# Minibinder design against ribosome-binding factor A

The target was ribosome-binding factor A from Polyangiaceae.

Target sequence: MGKDRSRSRAGARSGVDADSLFGGTAARKAQRKERQLCRQVQEAVSDALAALRDDVLQDVWVMDVEPAPDASRLAVIVRGGPSSPPDEVVARLERVAGYVRSEVAAAITRKRAPTLTFQVLPPEVAP

Starting binder: NIILKILQILFFIVHKIHKILLKMLKEHDKHHHHHSKEAKELERLFKEFGRIVQKLRNEIAEVEAQ

Predicted complex (target, then binder):
Amino acid sequence: MGKDRSRSRAGARSGVDADSLFGGTAARKAQRKERQLCRQVQEAVSDALAALRDDVLQDVWVMDVEPAPDASRLAVIVRGGPSSPPDEVVARLERVAGYVRSEVAAAITRKRAPTLTFQVLPPEVAP
Amino acid sequence: NIILKILQILFFIVHKIHKILLKMLKEHDKHHHHHSKEAKELERLFKEFGRIVQKLRNEIAEVEAQ
């Protein structure tokens, strides 16, 4: 009648935290995918606005798209033309926001399009 | 920087063409010609030039940041 309890598993001897190593790699991959999504959204928003038959929105430059705070909600940073007050640009964008969101959804491969918010910068000073 | 100057000249030209295309599209709409083969081609060009304008603005910004 033997009772053998002498074996136990040795603990991990590595000083390297696997979560830190893989977390770093996974975080970098997630950041690359997020930047790619932002570029795709920037292009889609640019195309949607450029296709609108609107004098003010024709001059809008989509400068950047940023997570705000993550990939489900993106800030679209834009600048209007030199003759377009920012308040007018905001009003025109709000009027077409649904259309723009639909065009973005159609252009990306994700099942759910991110929520978009617009940040309108002052117009660029003409040289 | 000669590359920046070339891009800026190209942007100016392409942006003007894009504005002209919008005026032409609005004129076709006013006369109810928006279903014609000409209107469809005009709309294709309008969208293409709009896309080019945005890319040129982004390229200029990238060169300026260097």

All structures and changes in binding described here came from prediction, and none was measured.

## The target's R53 loop and the edges of the site

Round 1 made the replacement K16I in the binder's first helix. It was predicted to be tolerated, without advantage, so the starting design remained the parent. Neither lysine nor isoleucine held a lasting contact with the target, which probably explains the indifference, although binder H15 newly rested against target D59.

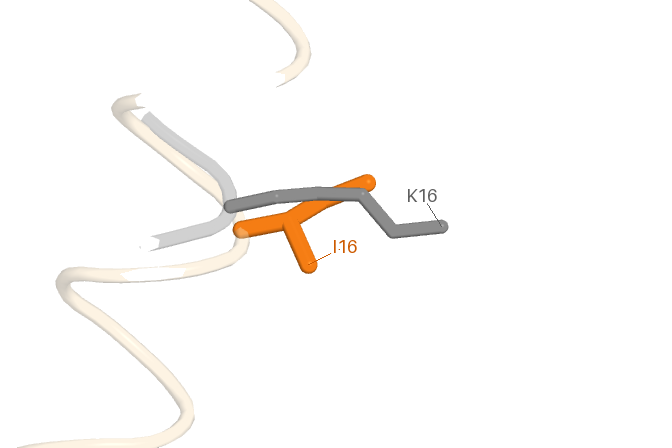
Binder K16I, with the old side chain gray and the new one orange; target residues, blue in the close-ups, are too distant to appear here. Throughout, dashed lines are the polar contacts of just the one model drawn; the text counts only contacts that most of the models share.

In round 2, E43Q in the binder's second helix lowered predicted affinity sharply and was dropped. The glutamate had formed a salt bridge with target R53, while the variant could not be placed reliably on the target. Glutamine is similar in size but neutral, which suggests that the negative charge mattered.

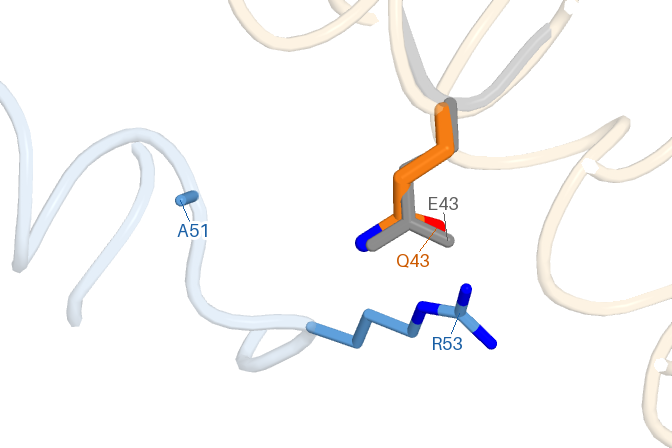
Binder E43Q overlaid on the parent's pose, with target A51 and R53.

Round 3 tried L22Y in the first helix, which scored level with the parent and was not kept. Leucine had lain against target R53, D55 and Q58, and tyrosine retained R53 and Q58. Binder H18 lost its hydrogen bonds to target Q58 while binder K19 gained one, so the larger ring appeared to rearrange contacts for no net benefit.

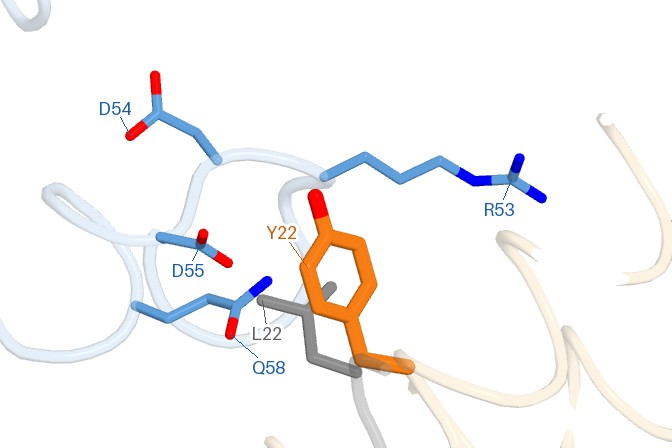
Binder L22Y beside target R53, D54, D55 and Q58.

K19T, in round 4, was expected to give a weaker binder and was set aside. Lysine had reached from the first helix to form a salt bridge with target D59, whereas the short, neutral threonine only grazed target Q58. Losing the charge pair was the likely cost, though binder F46 also lost touch with target L52.

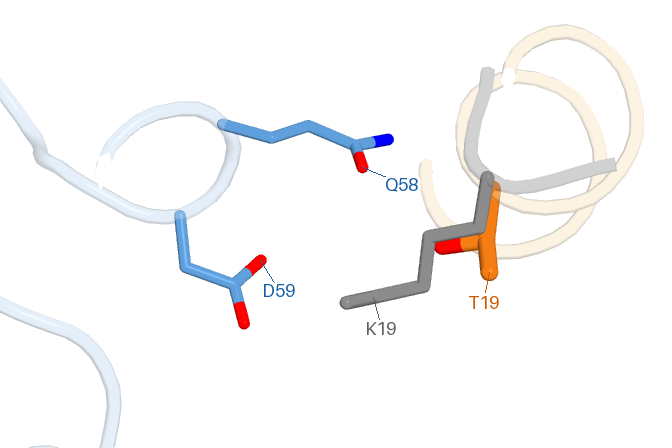
Binder K19T with target Q58 and D59.

## The target's helices and neighbouring strand

Round 5 introduced Q54R in the second helix. Predicted affinity was essentially unchanged, and the parent stayed. Glutamine had packed against target S46 and W61 and hydrogen-bonded to the backbone of target V60 and V62. Arginine kept S46 but turned to salt bridges with target E43 and D47. Binder F11, H15 and V53 gained contact with target W61, while binder R51 lost target D47 and binder N58 lost its hydrogen bond to target W61. The gains and losses seemed to cancel.

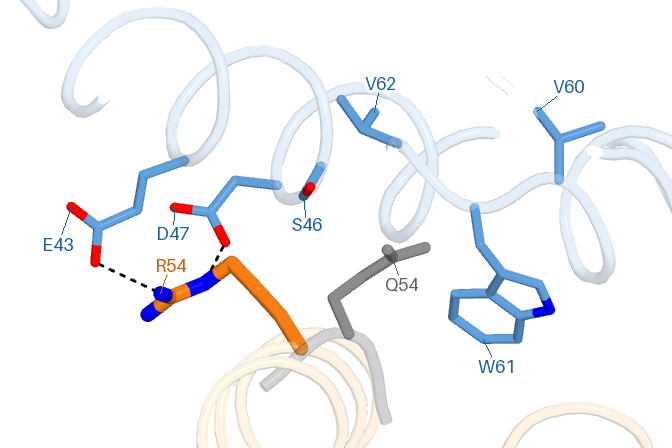
Binder Q54R among target E43, S46, D47, V60, W61 and V62.

Round 6 combined E43R and N58Q in the second helix, a pair predicted to be severely damaging and not retained. Binder E43 had paired with target R53, and binder N58 had hydrogen-bonded to target W61, but the variant had no dependable binding mode. Repulsion between arginines would fit round 2, although a cost from N58Q could not be excluded.

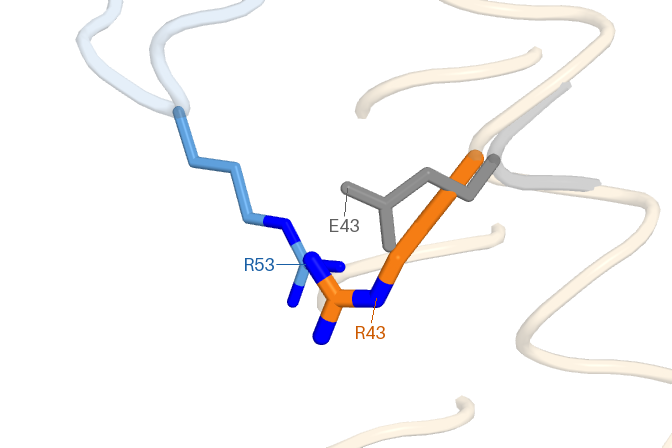
Binder E43R overlaid on the parent's pose, with target R53.

With H18Y in round 7, the design was expected to be a much stronger binder, and it became the parent. Like histidine, tyrosine reached from the first helix to hydrogen-bond with the backbone of target A50, packed against target Q58, and bonded to Q58 through its own backbone. Only histidine's side-chain bond to Q58 disappeared. The longer ring may have bridged the gap more comfortably, but the contacts did not explain so large a gain.

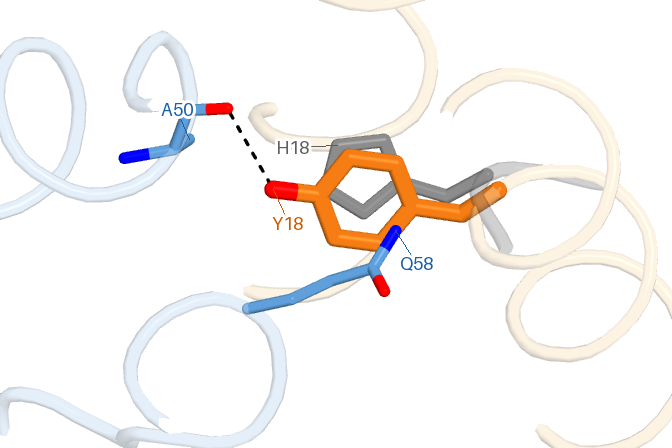
Binder H18Y with target A50 and Q58.

Round 8 tested F46Y in the second helix, which was predicted to be tolerated but no better, leaving the H18Y parent in place. Phenylalanine had packed against target A51 and L52. Tyrosine kept A51 and exchanged the L52 packing for a hydrogen bond to that residue's backbone, apparently an even trade that preserved the aromatic ring.

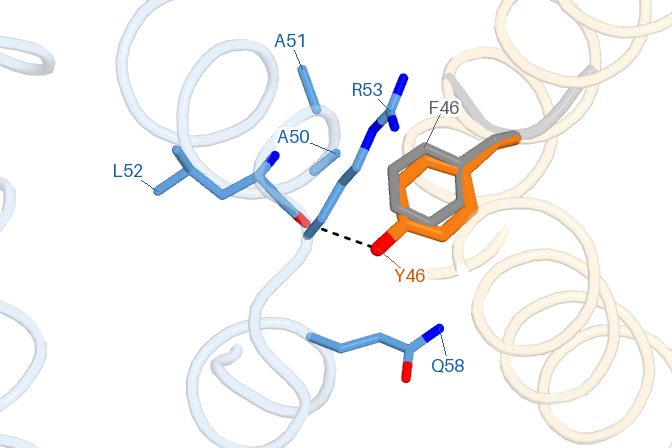
Binder F46Y near target A50, A51, L52, R53 and Q58.

F11L, in round 9, scored far below the parent and was discarded. This first-helix phenylalanine had made no persistent target contact, yet the leucine variant lacked a credible pose. The contacts offered no explanation, though the ring may have helped hold the binder's helices together.

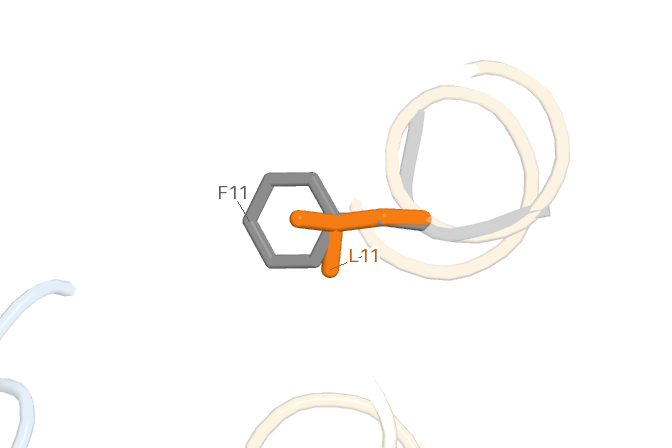
Binder F11L overlaid on the parent's pose, with no target residue near enough to be drawn.

Round 10 shortened a second-helix side chain with Q54N. Predicted affinity was higher, and this variant became the parent. Glutamine had touched target S46 and W61 and bonded to the backbone of target V60 and V62. Asparagine gave up the reach to that strand, staying against S46 and hydrogen-bonding to its backbone, while binder R57 lost a bond to the backbone of target D59. The shorter amide may have fitted the target helix better, with less flexibility to lose on binding.

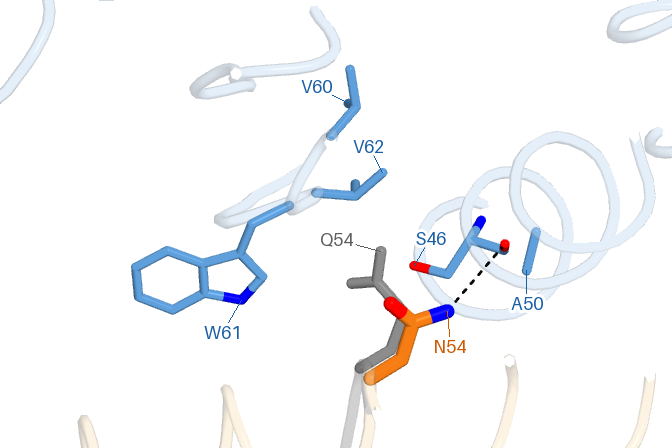
Binder Q54N with target S46, A50, V60, W61 and V62.

Round 11 paired Y18D in the first helix with A61M in the second. Together they were predicted to be advantageous, and both joined Q54N in the new parent. Aspartate gave up tyrosine's packing on target A50 and Q58 and its bond to the A50 backbone, but bonded to Q58 through both side chain and backbone. Methionine extended alanine's contact with target W61 to target M63, plausibly covering more nonpolar surface.

Elsewhere, binder F11 settled against target W61, binder H15 met target Q58, and binder N54 gained a hydrogen bond to target D47. Binder R51 lost its packing on target D47, and binder N58 its bond to target W61. Neither replacement was tried alone, so the credit could not be divided.

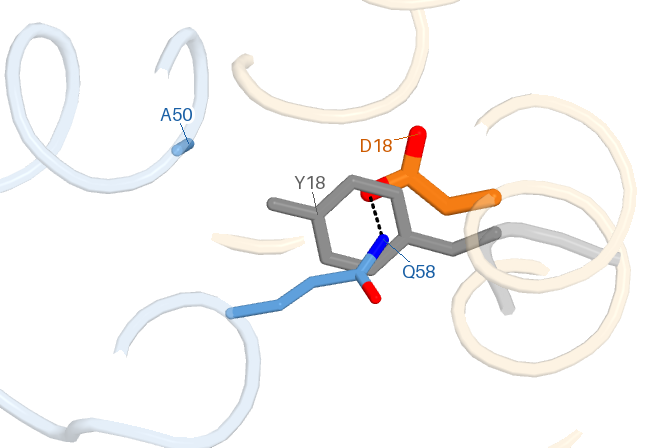
Binder Y18D with target A50 and Q58.

## The target's nonpolar and acidic patches

In round 12, F46A was expected to produce a far weaker binder and was rejected. Phenylalanine had covered target A51 and L52, and with alanine no convincing complex emerged. Since tyrosine had been accommodated here, losing the bulk of the ring was the likely cause.

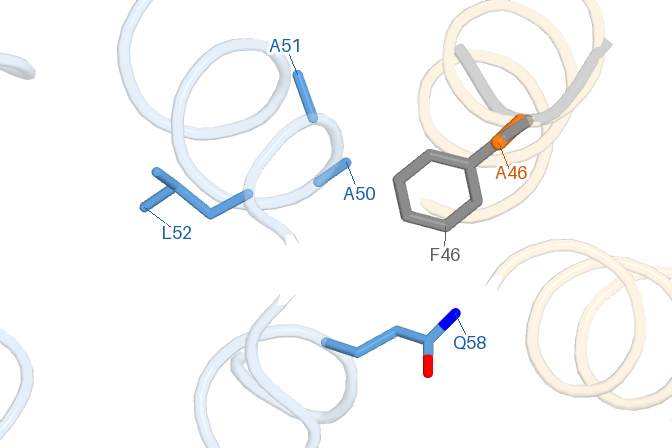
Binder F46A overlaid on the parent's pose, with target A50, A51, L52 and Q58.

N54K, in round 13, scored well below the parent, which was kept. Lysine still touched target S46, but replaced asparagine's hydrogen bonds to target D47 and the S46 backbone with salt bridges to target E43 and D47. Binder K47 left target A51, and binder R57 lost its bonds to the backbone of target Q58 and V60. New packing by binder H15 and V53 on target W61, and by binder L25 on target R53, evidently did not compensate. Arginine had made the same salt bridges and merely matched glutamine, suggesting that this position favored a compact polar residue over a long cation.

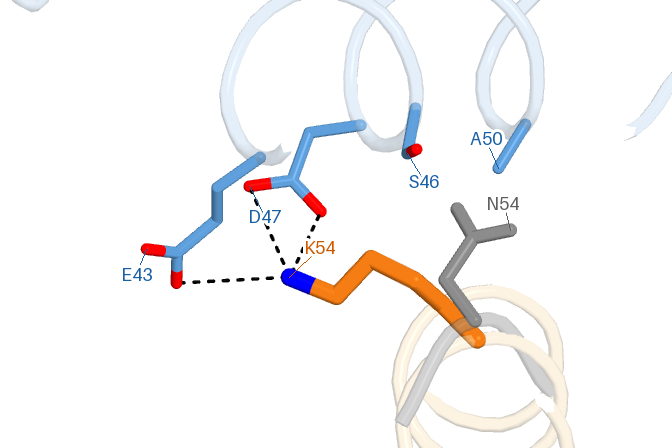
Binder N54K with target E43, S46, D47 and A50.

Round 14 made K19L, which was predicted to be highly damaging and was not adopted. Leucine could not replace lysine's salt bridge with target D59, and the variant's placement became uncertain. Together with K19T, this pointed to a need for positive charge opposite that aspartate.

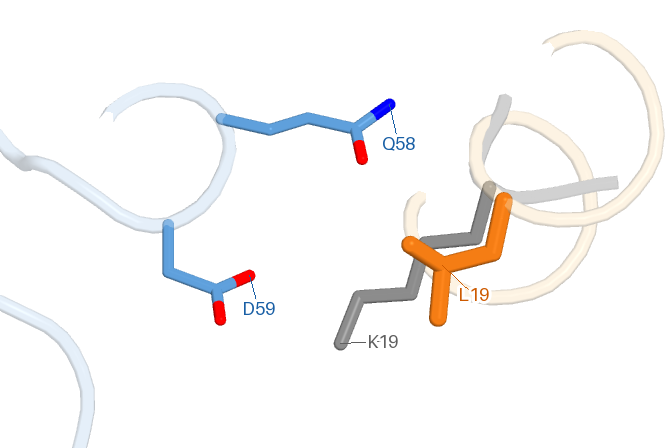
Binder K19L overlaid on the parent's pose, with target Q58 and D59.

Round 15 joined K26W in the first helix to F46L in the second. Predicted affinity was much lower, so neither was carried forward. Binder K26 had only brushed target R53 and D55, binder F46 had rested on target A51 and L52, and the variant found no reliable pose. Removing the ring at position 46 would fit round 12, but the bulky tryptophan could also have been responsible.

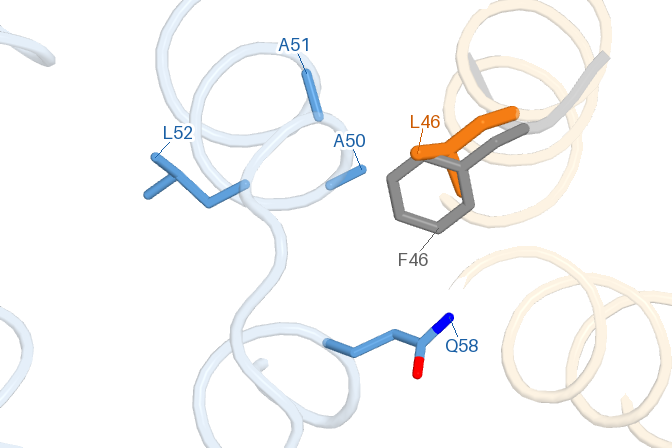
Binder F46L overlaid on the parent's pose, with target A50, A51, L52 and Q58.

## Around target D59 and W61

R57Q, in the second helix, scored far below the parent in round 16 and was dropped. Arginine had lain against target W61 while hydrogen-bonding to the backbone of target Q58 and V60. The glutamine variant could not be positioned with confidence, perhaps because a shorter, neutral side chain could not both cover the tryptophan and reach those backbone groups.

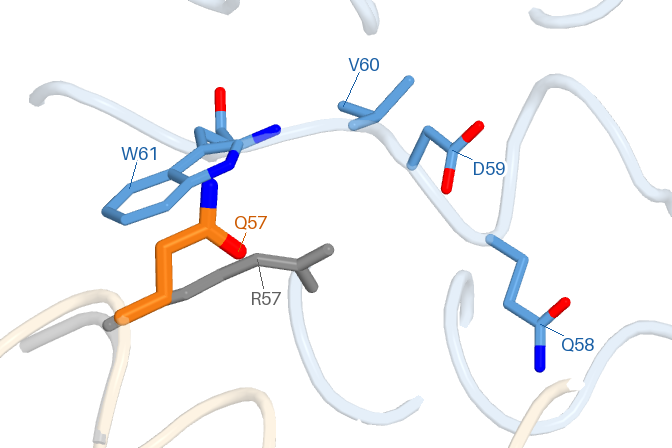
Binder R57Q overlaid on the parent's pose, with target Q58, D59, V60 and W61.

Round 17 combined N54Q and E64K in the second helix. The variant was expected to be a much weaker binder, and the parent stood. Binder N54 had engaged target S46 and D47, binder E64 had no regular target partner, and the new complex was poorly defined. Restoring glutamine reversed the gain of round 10, but earlier designs had docked with it, so the charge reversal at position 64 may have contributed.

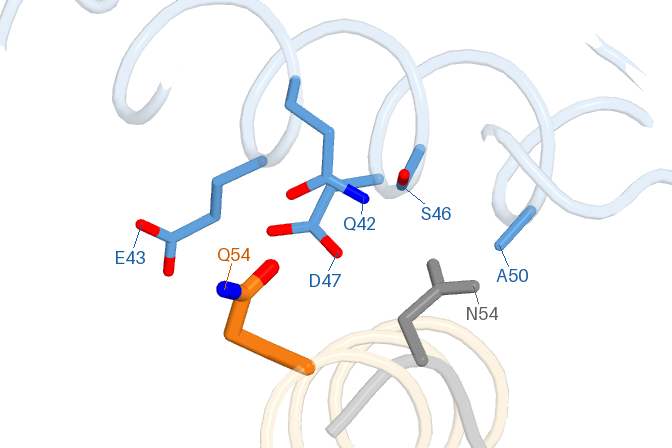
Binder N54Q overlaid on the parent's pose, with target Q42, E43, S46, D47 and A50.

Round 18 brought K19R in the first helix and R51V in the second, which together were predicted to be very damaging and were not kept. Arginine at position 19 preserved the salt bridge with target D59 and added a bond to the backbone of target D55. At position 51, both side chains made only marginal contact with target D47, and binder N58 lost a hydrogen bond to target Q42. These modest shifts did not account for the drop, and neither replacement could be singled out.

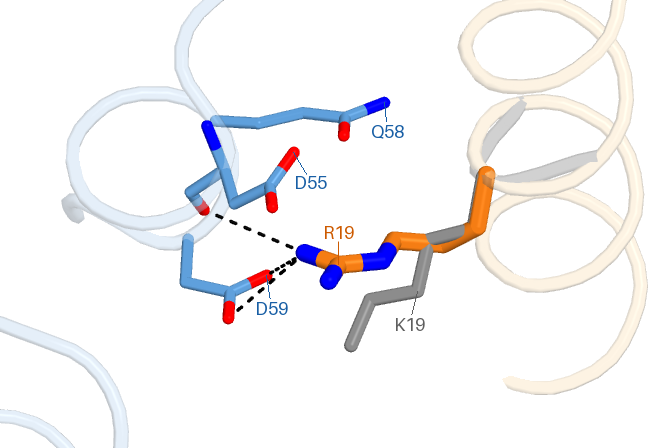
Binder K19R with target D55, Q58 and D59.

## What the target wants from a binder

The best design was the round 11 variant, carrying H18D, Q54N and A61M relative to the start. Its predicted affinity was far higher than the starting design's, and its interface was modelled with confidence.

Final binder: NIILKILQILFFIVHKIDKILLKMLKEHDKHHHHHSKEAKELERLFKEFGRIVNKLRNEIMEVEAQ

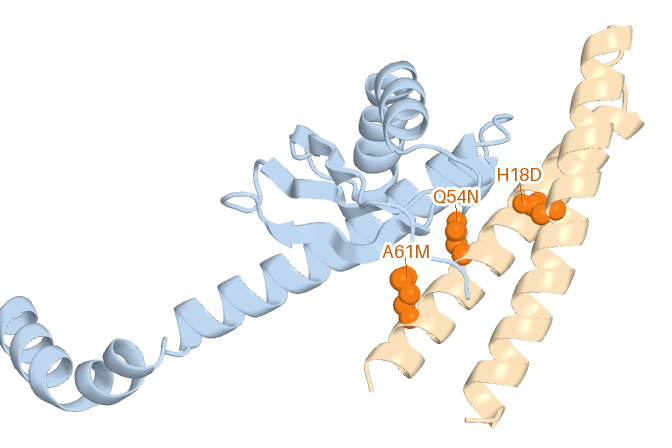
The final complex, with the target pale blue, the binder pale orange and the side chains that differ from the start as orange spheres.

The predictions favored complementary charges at the target's R53 and D59. Binder E43 and D29 paired with the arginine, and binder K19 with the aspartate, though D29 was never varied. They also favored an aromatic ring at binder position 46 against target A51 and L52, a compact amide at position 54 beside target S46 and D47, and arginine at position 57 to link target W61 with the nearby backbone.

At binder position 18, near target Q58, tyrosine was strongly favored over histidine. Aspartate there was supported only in combination with methionine at position 61, which covered target W61 and M63. Binder positions 16 and 22 accepted the alternatives tried without benefit.

The predictions argued against neutralizing binder E43 or K19, shrinking F46 or R57, and replacing N54 with lysine, despite the salt bridges on offer. They also favored keeping binder F11, which mattered even before it made a lasting contact with the target.